# Binding an exposed strand on a WYL domain-containing protein

An exposed β-strand poses a double chemical problem. Its backbone needs hydrogen-bond partners to replace water, while the surrounding side chains, here a mix of hydrophobic and charged groups, need a surface of matching shape and polarity. The target is a WYL domain-containing protein from Hyphomicrobiales, and the starting design is a 63-residue minibinder. All structures and binding effects below, however plausible, are computed predictions and have not been measured.

Target: MRQLYGTRGFLAWLDERARGQEPSSIDSDTTPLEQIDDLFYRYVAGRTLTHRREFRCVKVEKNPVWEFKTPDVRIFGWFPMKDCFVAVYGDSADRVKDHDLYRGYRLEVRRIRREMGVEESLYGEGSVPNDVLSP

Starting binder: MSVKLTPEEQKEFEKIAKEIKELFGYEVRPSSKEEALSNKEGEIVFAYTKSGKPFYFDFVPKN

Co-folded model of the target and the binder:
Amino acid sequence: MRQLYGTRGFLAWLDERARGQEPSSIDSDTTPLEQIDDLFYRYVAGRTLTHRREFRCVKVEKNPVWEFKTPDVRIFGWFPMKDCFVAVYGDSADRVKDHDLYRGYRLEVRRIRREMGVEESLYGEGSVPNDVLSP
Amino acid sequence: MSVKLTPEEQKEFEKIAKEIKELFGYEVRPSSKEEALSNKEGEIVFAYTKSGKPFYFDFVPKN
Repeated sequence: MRQLYGTRGFLAWLDERARGQEPSSIDSDTTPLEQIDDLFYRYVAGRTLTHRREFRCVKVEKNPVWEFKTPDVRIFGWFPMKDCFVAVYGDSADRVKDHDLYRGYRLEVRRIRREMGVEESLYGEGSVPNDVLSP
Repeated sequence: MSVKLTPEEQKEFEKIAKEIKELFGYEVRPSSKEEALSNKEGEIVFAYTKSGKPFYFDFVPKN
């Protein structure tokens, strides 16, 4: 049904957060890791996610990069096919917003996707929710 | 070197490994989180599953 893959860089980032135990922001009752675990579980369980609040296309283009969102976290990656996401980078929501890192992460995801050598048909097309996730 | 899987886990892993091979061209084998983090050859190193139990991968060298 739904698949979620992660790169070593993303897993290393998650593991560093687990060991470092970062406190919740004032906007959330849960830690960043708890937010990620909840989002990932709901995603793979096939639950409906809220467009813009929980996921969005970073920039409209032929083969877009997408982000998943929690109150404290941004996760950048792409969908090689509908209902299949590859998580490539994670960062704190505050860092991404304060330093306007969206374009930088988009370009880095595009670089990693290219360097992995995937067929272009697996870059994923479409910039609207129904192109990447089933309802 | 290898991780023990139940028969049910082995079947699930084989489906995921086939998909990884089709999408990314990698041959993978089951691993632990610690081994996946220390292996530098594969880009895709884990999959999150419907059961909530992640699989971790080592890259199988082509040689």

Initially, the binder's second strand pairs with the backbone of target Leu4 and Gly6. Its first helix lies against target Tyr5, Met116 and Leu122, and its second against target Leu11 and Asp15. Every mutation is in the binder and is made on the best design so far.

## Design 1

Were the binder to take on phenylalanine 46 to tyrosine, the predicted result would be improved binding. This strand residue keeps its backbone hydrogen bond to target Gly6 and its packing against Phe10 and Leu11, and now reaches Leu14. Binder Gly42 also gains a backbone hydrogen bond to target Arg8, so the benefit need not come from the longer side chain's own contacts. Tyr46 is carried forward.

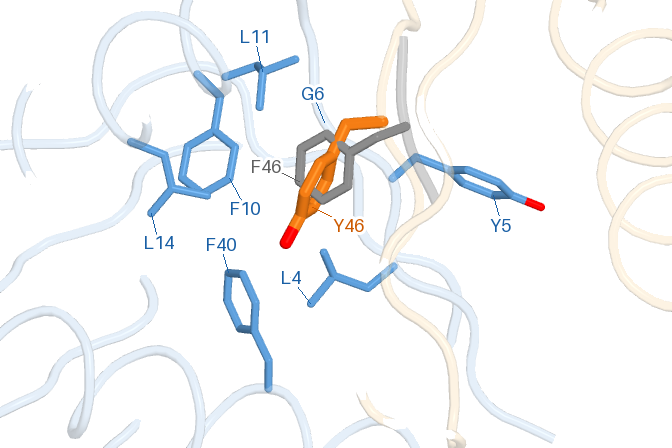
Phenylalanine 46 to tyrosine beside target Phe10, Leu11 and Leu14, with the old side chain gray, the new one orange and target residues blue. Only one of the repeated predictions is pictured each time, with dashes for its possible hydrogen bonds; the text goes by what most predictions agree on, which may be fewer bonds.

## Design 2

The prediction for valine 45 to tyrosine, tyrosine 48 to tryptophan and glycine 52 to tyrosine is a large loss of binding. Position 45 gives up its backbone bond to target Gly6 and meets Met116 instead. Binder Trp48 stays paired with target Leu4 but loses the tyrosine's hydrogen bonds to Asp37 and packing against Tyr41. Either strand change could be costly, and binder Tyr52 adds no lasting contact.

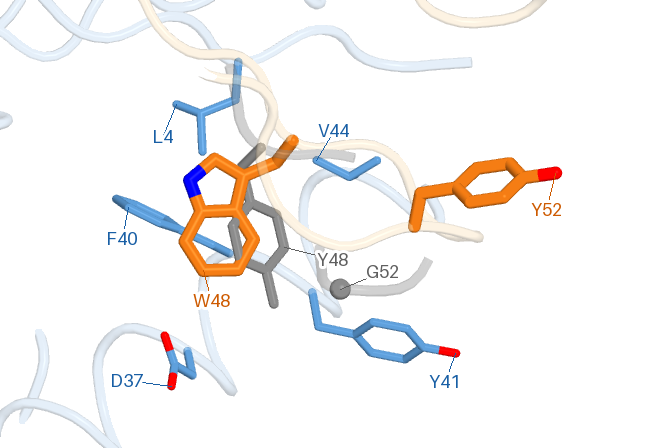
Tyrosine 48 to tryptophan and glycine 52 to tyrosine near target Asp37, Phe40 and Tyr41.

## Design 3

Judged against the best design so far, tyrosine 46 to leucine leaves predicted binding about the same. Leucine keeps the backbone bond to target Gly6 and touches Phe10, but not Leu11 or Leu14. This suggests that neither a ring nor the longer reach is essential here. Tyr46 stays.

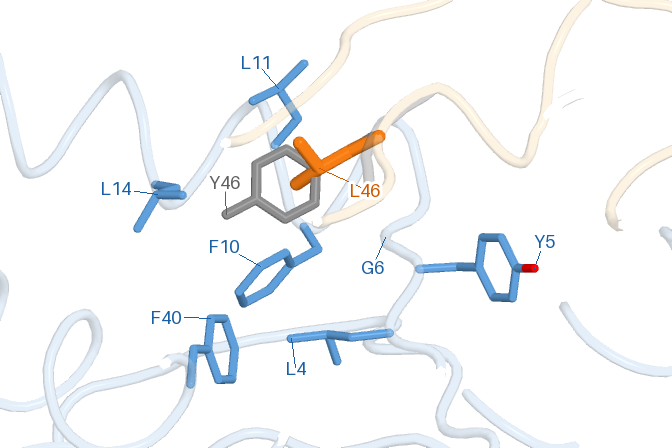
Tyrosine 46 to leucine beside target Gly6, Phe10 and Leu11.

## Design 4

For glutamate 43 to leucine with valine 45 to tryptophan, the computed effect on binding is strongly unfavorable. Loop position 43 loses its salt bridge and backbone bond to target Arg8, while binder Trp45 still pairs with target Gly6 but leaves Leu11. The bulky indole may fit poorly where valine sat, though its effect cannot be separated from the loop change.

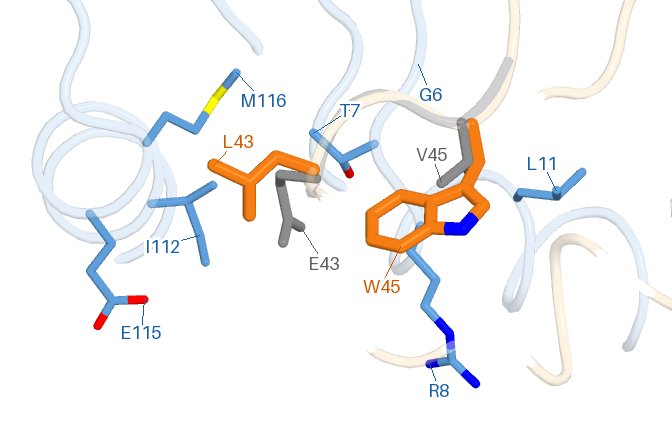
Glutamate 43 to leucine and valine 45 to tryptophan near target Arg8, Leu11 and Met116.

## Design 5

The variant with valine 45 to tryptophan, tyrosine 46 to isoleucine and tyrosine 48 to histidine is predicted to perform far worse than the best design so far. The binder cannot be placed reliably, so there are no new contacts to interpret. All three original residues pair with the target's backbone, and replacing them together may undermine that pairing.

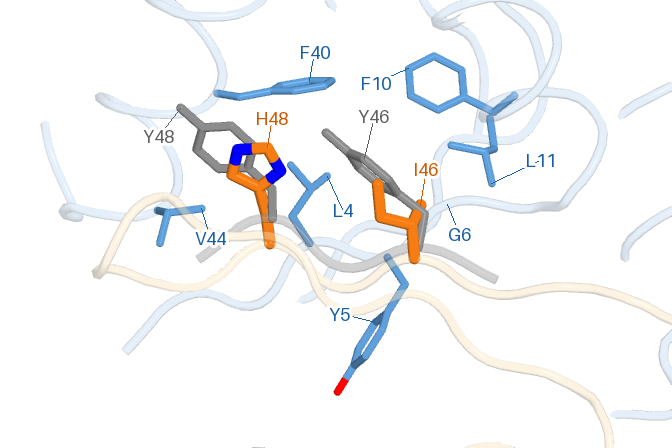
Tyrosine 46 to isoleucine and tyrosine 48 to histidine with target Leu4, Gly6 and Phe40.

## Design 6

Introduced together, glutamate 19 to methionine, isoleucine 20 to valine and threonine 49 to valine roughly conserve predicted affinity. In the binder's first helix, Met19 keeps target Gln3 but loses the hydrogen bond and packing with Tyr5, which binder Val20 still touches. Position 49 remains peripheral. The Tyr5 hydrogen bond appears dispensable, but the mutations are not kept.

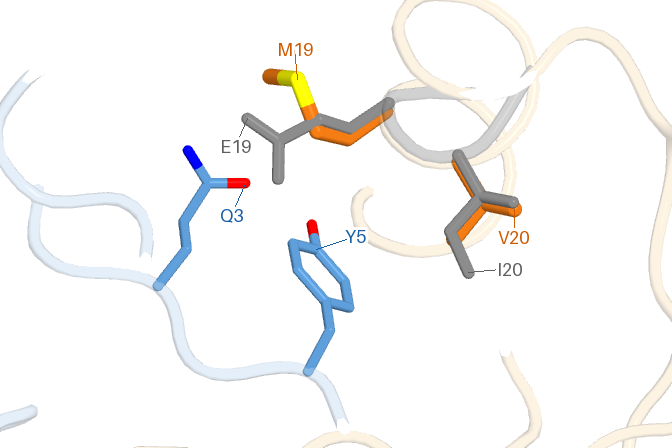
Glutamate 19 to methionine and isoleucine 20 to valine beside target Gln3 and Tyr5.

## Design 7

With glycine 42 to glutamine and glutamate 43 to tyrosine, the binder would be expected to bind about as well as before. Both new loop residues only graze the target, and their predecessors' hydrogen bonds and salt bridge to target Arg8 disappear. Such polar contacts compete with water, which may explain why losing them costs so little. Neither mutation is retained.

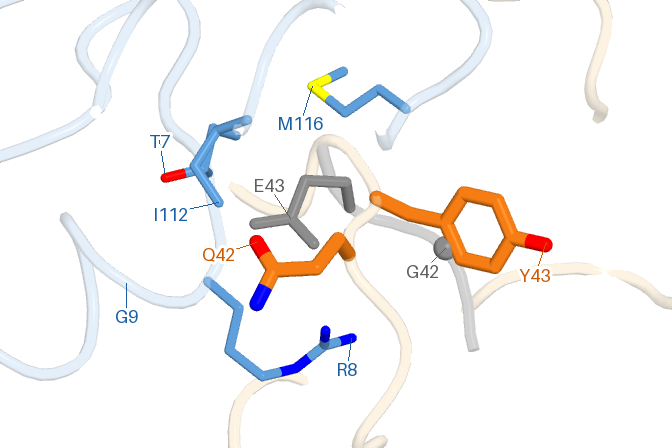
Glycine 42 to glutamine and glutamate 43 to tyrosine near target Thr7, Arg8 and Met116.

## Design 8

The computed verdict on leucine 23 to glutamate, glycine 42 to glutamine and isoleucine 44 to asparagine is a large loss of binding. No dependable bound arrangement emerges. Beforehand, binder Leu23 covers target Leu122, and binder Ile44 rests against target Tyr5 and Met116. Since Gln42 is tolerated in design 7, putting polar groups on these hydrophobic surfaces is the likelier problem.

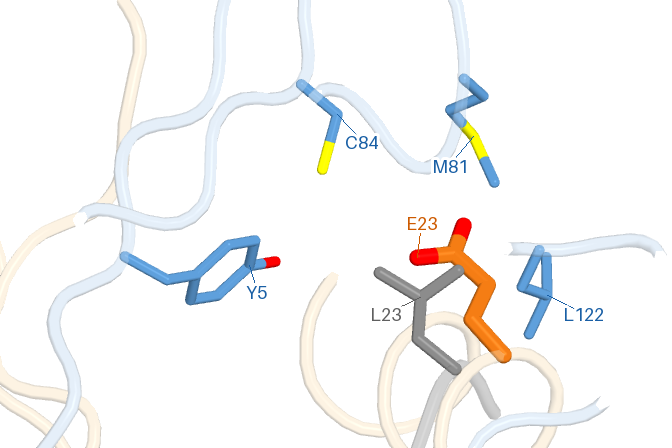
Leucine 23 to glutamate with target Tyr5, Met81 and Leu122.

## Design 9

Compared with the best design so far, leucine 37 to methionine with glycine 52 to tyrosine brings no clear change in predicted binding. On the binder's second helix, Met37 covers target Leu11, Ala12 and Asp15 just as leucine does. Binder Tyr52 adds packing against target Tyr41 and Val44, while the loop trades contacts around target Arg8. The added packing yields no net benefit, and neither mutation is kept.

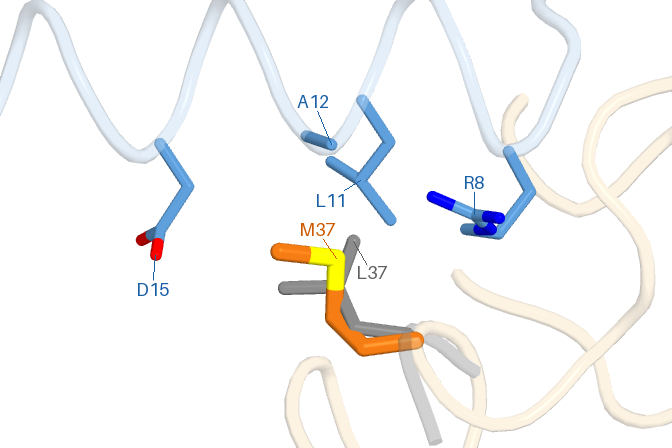
Leucine 37 to methionine beside target Leu11, Ala12 and Asp15.

## Design 10

For leucine 23 to isoleucine, the modelled effect on binding is essentially null. This first-helix residue keeps target Leu122 and adds Met81. The patch seems to accept either branched hydrocarbon, and Leu23 stays.

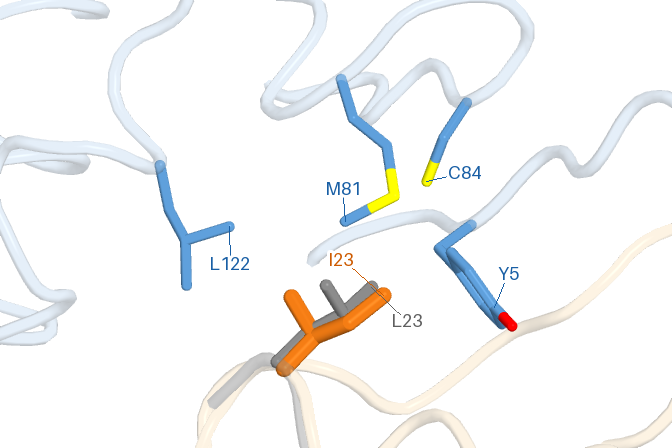
Leucine 23 to isoleucine near target Met81 and Leu122.

## Design 11

The variant with asparagine 39 to serine and phenylalanine 57 to leucine is predicted to outperform the best design so far. Loop position 39 makes a backbone hydrogen bond to target Arg8 both before and after, and position 57, in the third strand, has no persistent target contact in either form. Binder Tyr46 gains target Phe40, but it also does so in design 10 without benefit. The contacts do not explain this gain. Both mutations are carried forward.

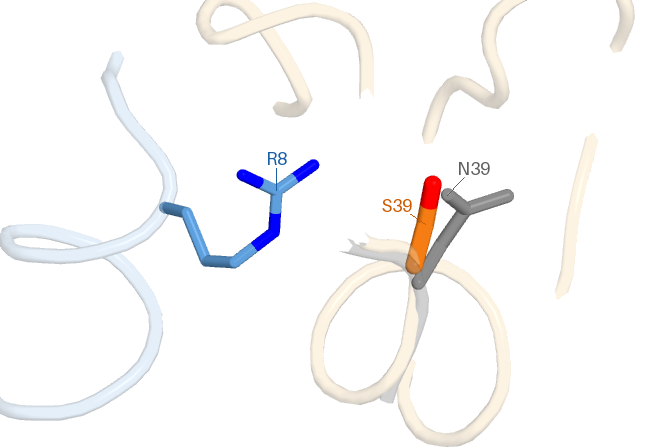
Asparagine 39 to serine beside target Arg8.

## Design 12

Introduced into the binder, glutamate 43 to lysine, lysine 50 to proline and proline 54 to threonine improve predicted affinity. Position 43 gives up its salt bridge and backbone bond to target Arg8. Binder Pro50 keeps target Met1 but not Val44, and binder Thr54 stays off the interface.

The gains appear nearby: binder Glu41 forms a salt bridge with target Arg111 and lies against Ile112, while binder Ile44 reaches target Val86. The loop may be settling into a better position, although no single mutation can be credited. All three are carried forward.

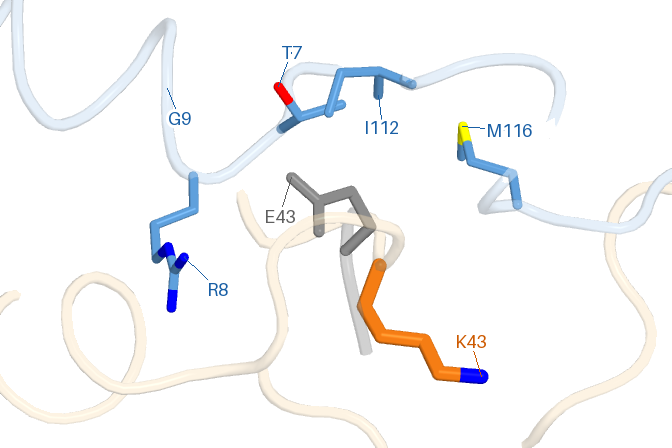
Glutamate 43 to lysine near target Arg8, Ile112 and Met116.

## Design 13

Changing lysine 43 to serine would bring a predicted loss of binding. Serine restores the backbone bond to target Arg8, which lysine only brushes, but binder Ile44 loses target Val86. Position 43 may therefore matter more for how it sets the loop than for its own contacts. Lys43 stays.

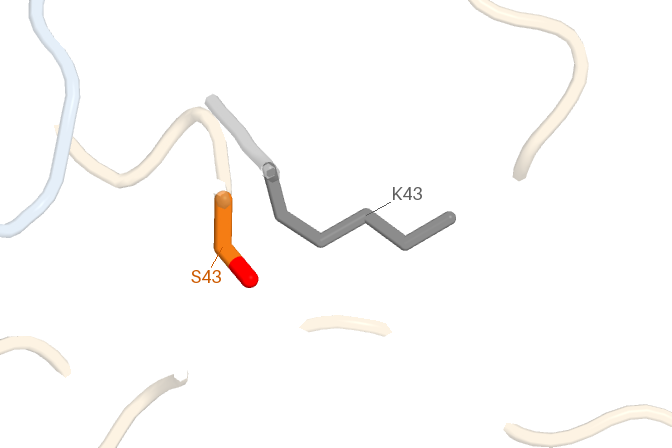
Lysine 43 to serine, with no target residue close enough to be drawn.

## Design 14

The prediction for leucine 23 to tryptophan, tyrosine 46 to phenylalanine and proline 50 to valine is a large loss of binding. Binder Trp23 shifts from target Leu122 to Met81 and Cys84, and binder Phe46 loses target Leu11, Leu14 and Phe40. Position 50 keeps target Met1 and adds Ala45. Design 1 makes the return to phenylalanine a plausible contributor, and the tryptophan's bulk may add to the cost.

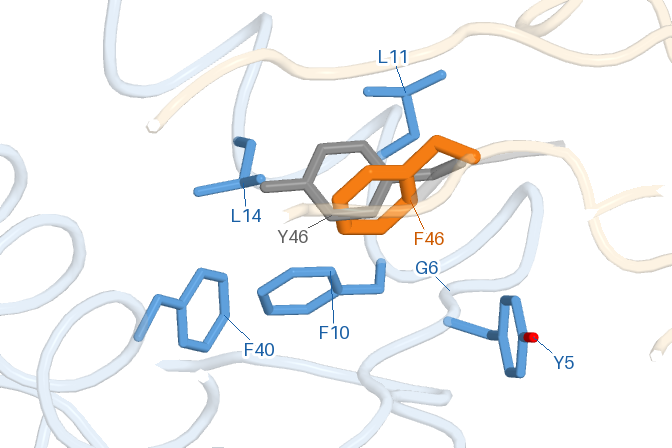
Tyrosine 46 to phenylalanine beside target Leu11, Leu14 and Phe40.

## Design 15

Judged against the best design so far, alanine 36 to tyrosine, tyrosine 46 to isoleucine and tyrosine 56 to valine diminish predicted binding. Unlike the small alanine, binder Tyr36 spreads across target Arg8, Leu11 and Ala12 and hydrogen-bonds to Asp15. Position 56 still touches target Leu11, but binder Ile46 loses target Phe10, Leu14 and Phe40. Losing Phe10, which the tolerated leucine of design 3 retains, may be part of the penalty.

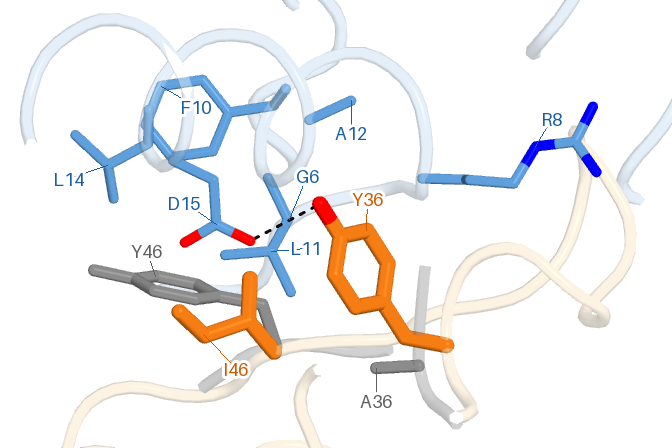
Tyrosine 46 to isoleucine and alanine 36 to tyrosine near target Phe10, Leu11 and Asp15.

## Design 16

For phenylalanine 24 to isoleucine with glutamate 41 to glutamine, the computed effect on binding is unfavorable. The shorter binder Ile24 scarcely reaches target Met116 and Val118, where the ring had rested. Neutral glutamine at position 41 loses the salt bridge to target Arg111 and the contact with Ile112. Either loss could account for the result.

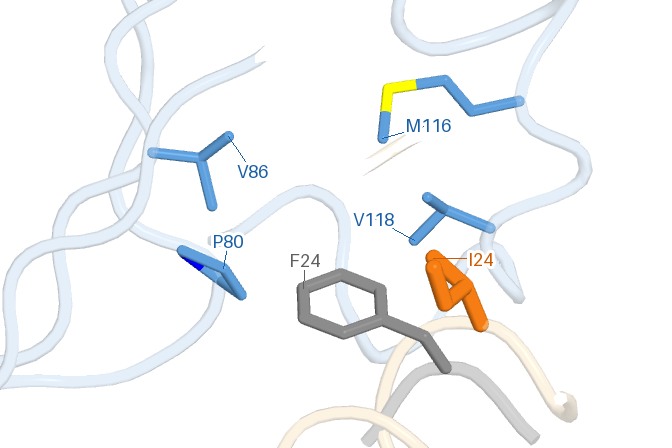
Phenylalanine 24 to isoleucine near target Met116 and Val118.

## Design 17

The variant with lysine 33 to glutamate, glutamate 41 to lysine and tyrosine 46 to phenylalanine is predicted to fare far worse than the best design so far. At position 33, a salt bridge to target Asp15 becomes a close approach of negative charges. Binder Lys41 abandons target Arg111, and binder Phe46 loses target Leu14 and Phe40. Mismatched charges probably contribute, though the missing tyrosine may too.

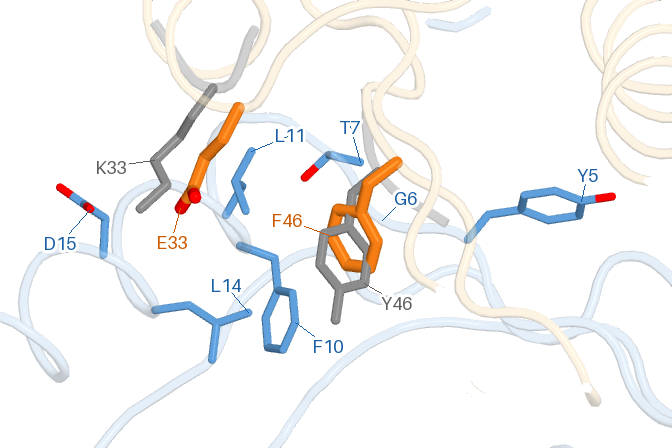
Tyrosine 46 to phenylalanine and lysine 33 to glutamate near target Phe10, Leu14 and Asp15.

## Design 18

Introduced together, lysine 40 to aspartate and isoleucine 44 to methionine severely compromise predicted affinity. Position 40 only skims target Arg8 in either form. Binder Met44 keeps target Tyr5 and Val86, but both it and binder Phe24 lose target Met116. This cluster may prefer branched isoleucine to flexible methionine, although the loop's charge reversal could also matter.

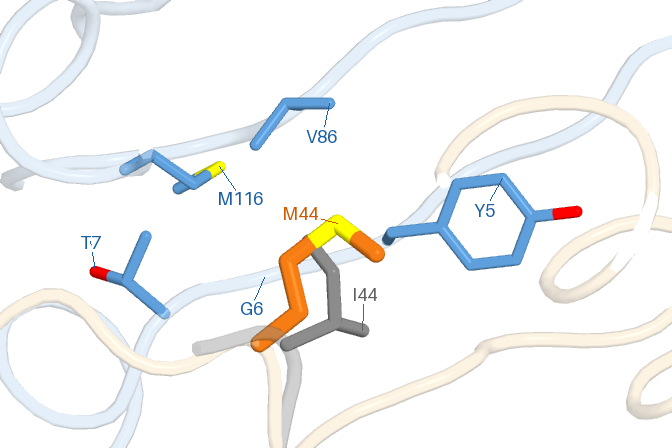
Isoleucine 44 to methionine beside target Tyr5, Val86 and Met116.

## What the predictions favor

The best design overall is design 12, which is predicted to bind far better than the start. It carries Ser39, Lys43, Tyr46, Pro50, Thr54 and Leu57.

Final binder: MSVKLTPEEQKEFEKIAKEIKELFGYEVRPSSKEEALSSKEGKIVYAYTPSGKTFYLDFVPKN

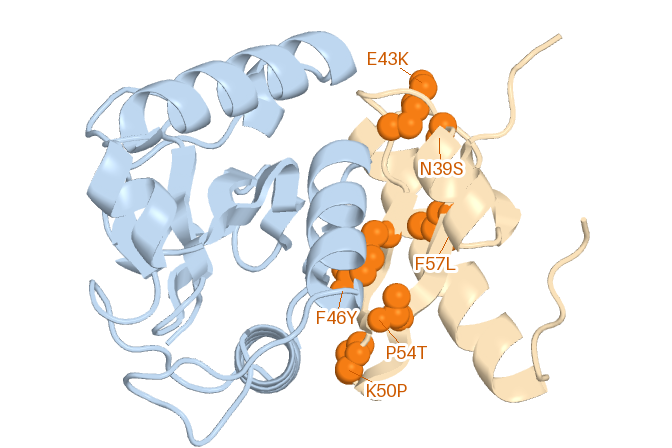
The final complex, with the target pale blue, the binder pale orange and side chains that differ from the start shown as orange spheres.

The predictions favor a binder strand paired with target Leu4 and Gly6. On it, compact Val45 lies against target Thr7, Arg8 and Leu11, binder Tyr46 meets the hydrophobic surface around target Phe10, and binder Tyr48 combines packing near target Phe40 with a hydrogen bond to Asp37. At position 46, tyrosine is preferred to phenylalanine, and leucine does about as well as tyrosine where tried.

Beside the strand, the favored binder has hydrophobic side chains: leucine or isoleucine at 23 for target Leu122, and phenylalanine at 24 with isoleucine at 44 for target Met116. Its charges are complementary, with binder Lys33 facing target Asp15 and binder Glu41 facing target Arg111. Lysine is preferred to serine at 43, despite making little direct contact.

The changes to avoid are large aromatics at 45, polar replacements at 23 and 44, and reversed charges at 33 and 41. Each warning comes from combined mutations, so the individual costs remain uncertain. Extra contacts alone do not reliably improve predicted binding, and the favored designs preserve the strand pairing and the packing on either side of it.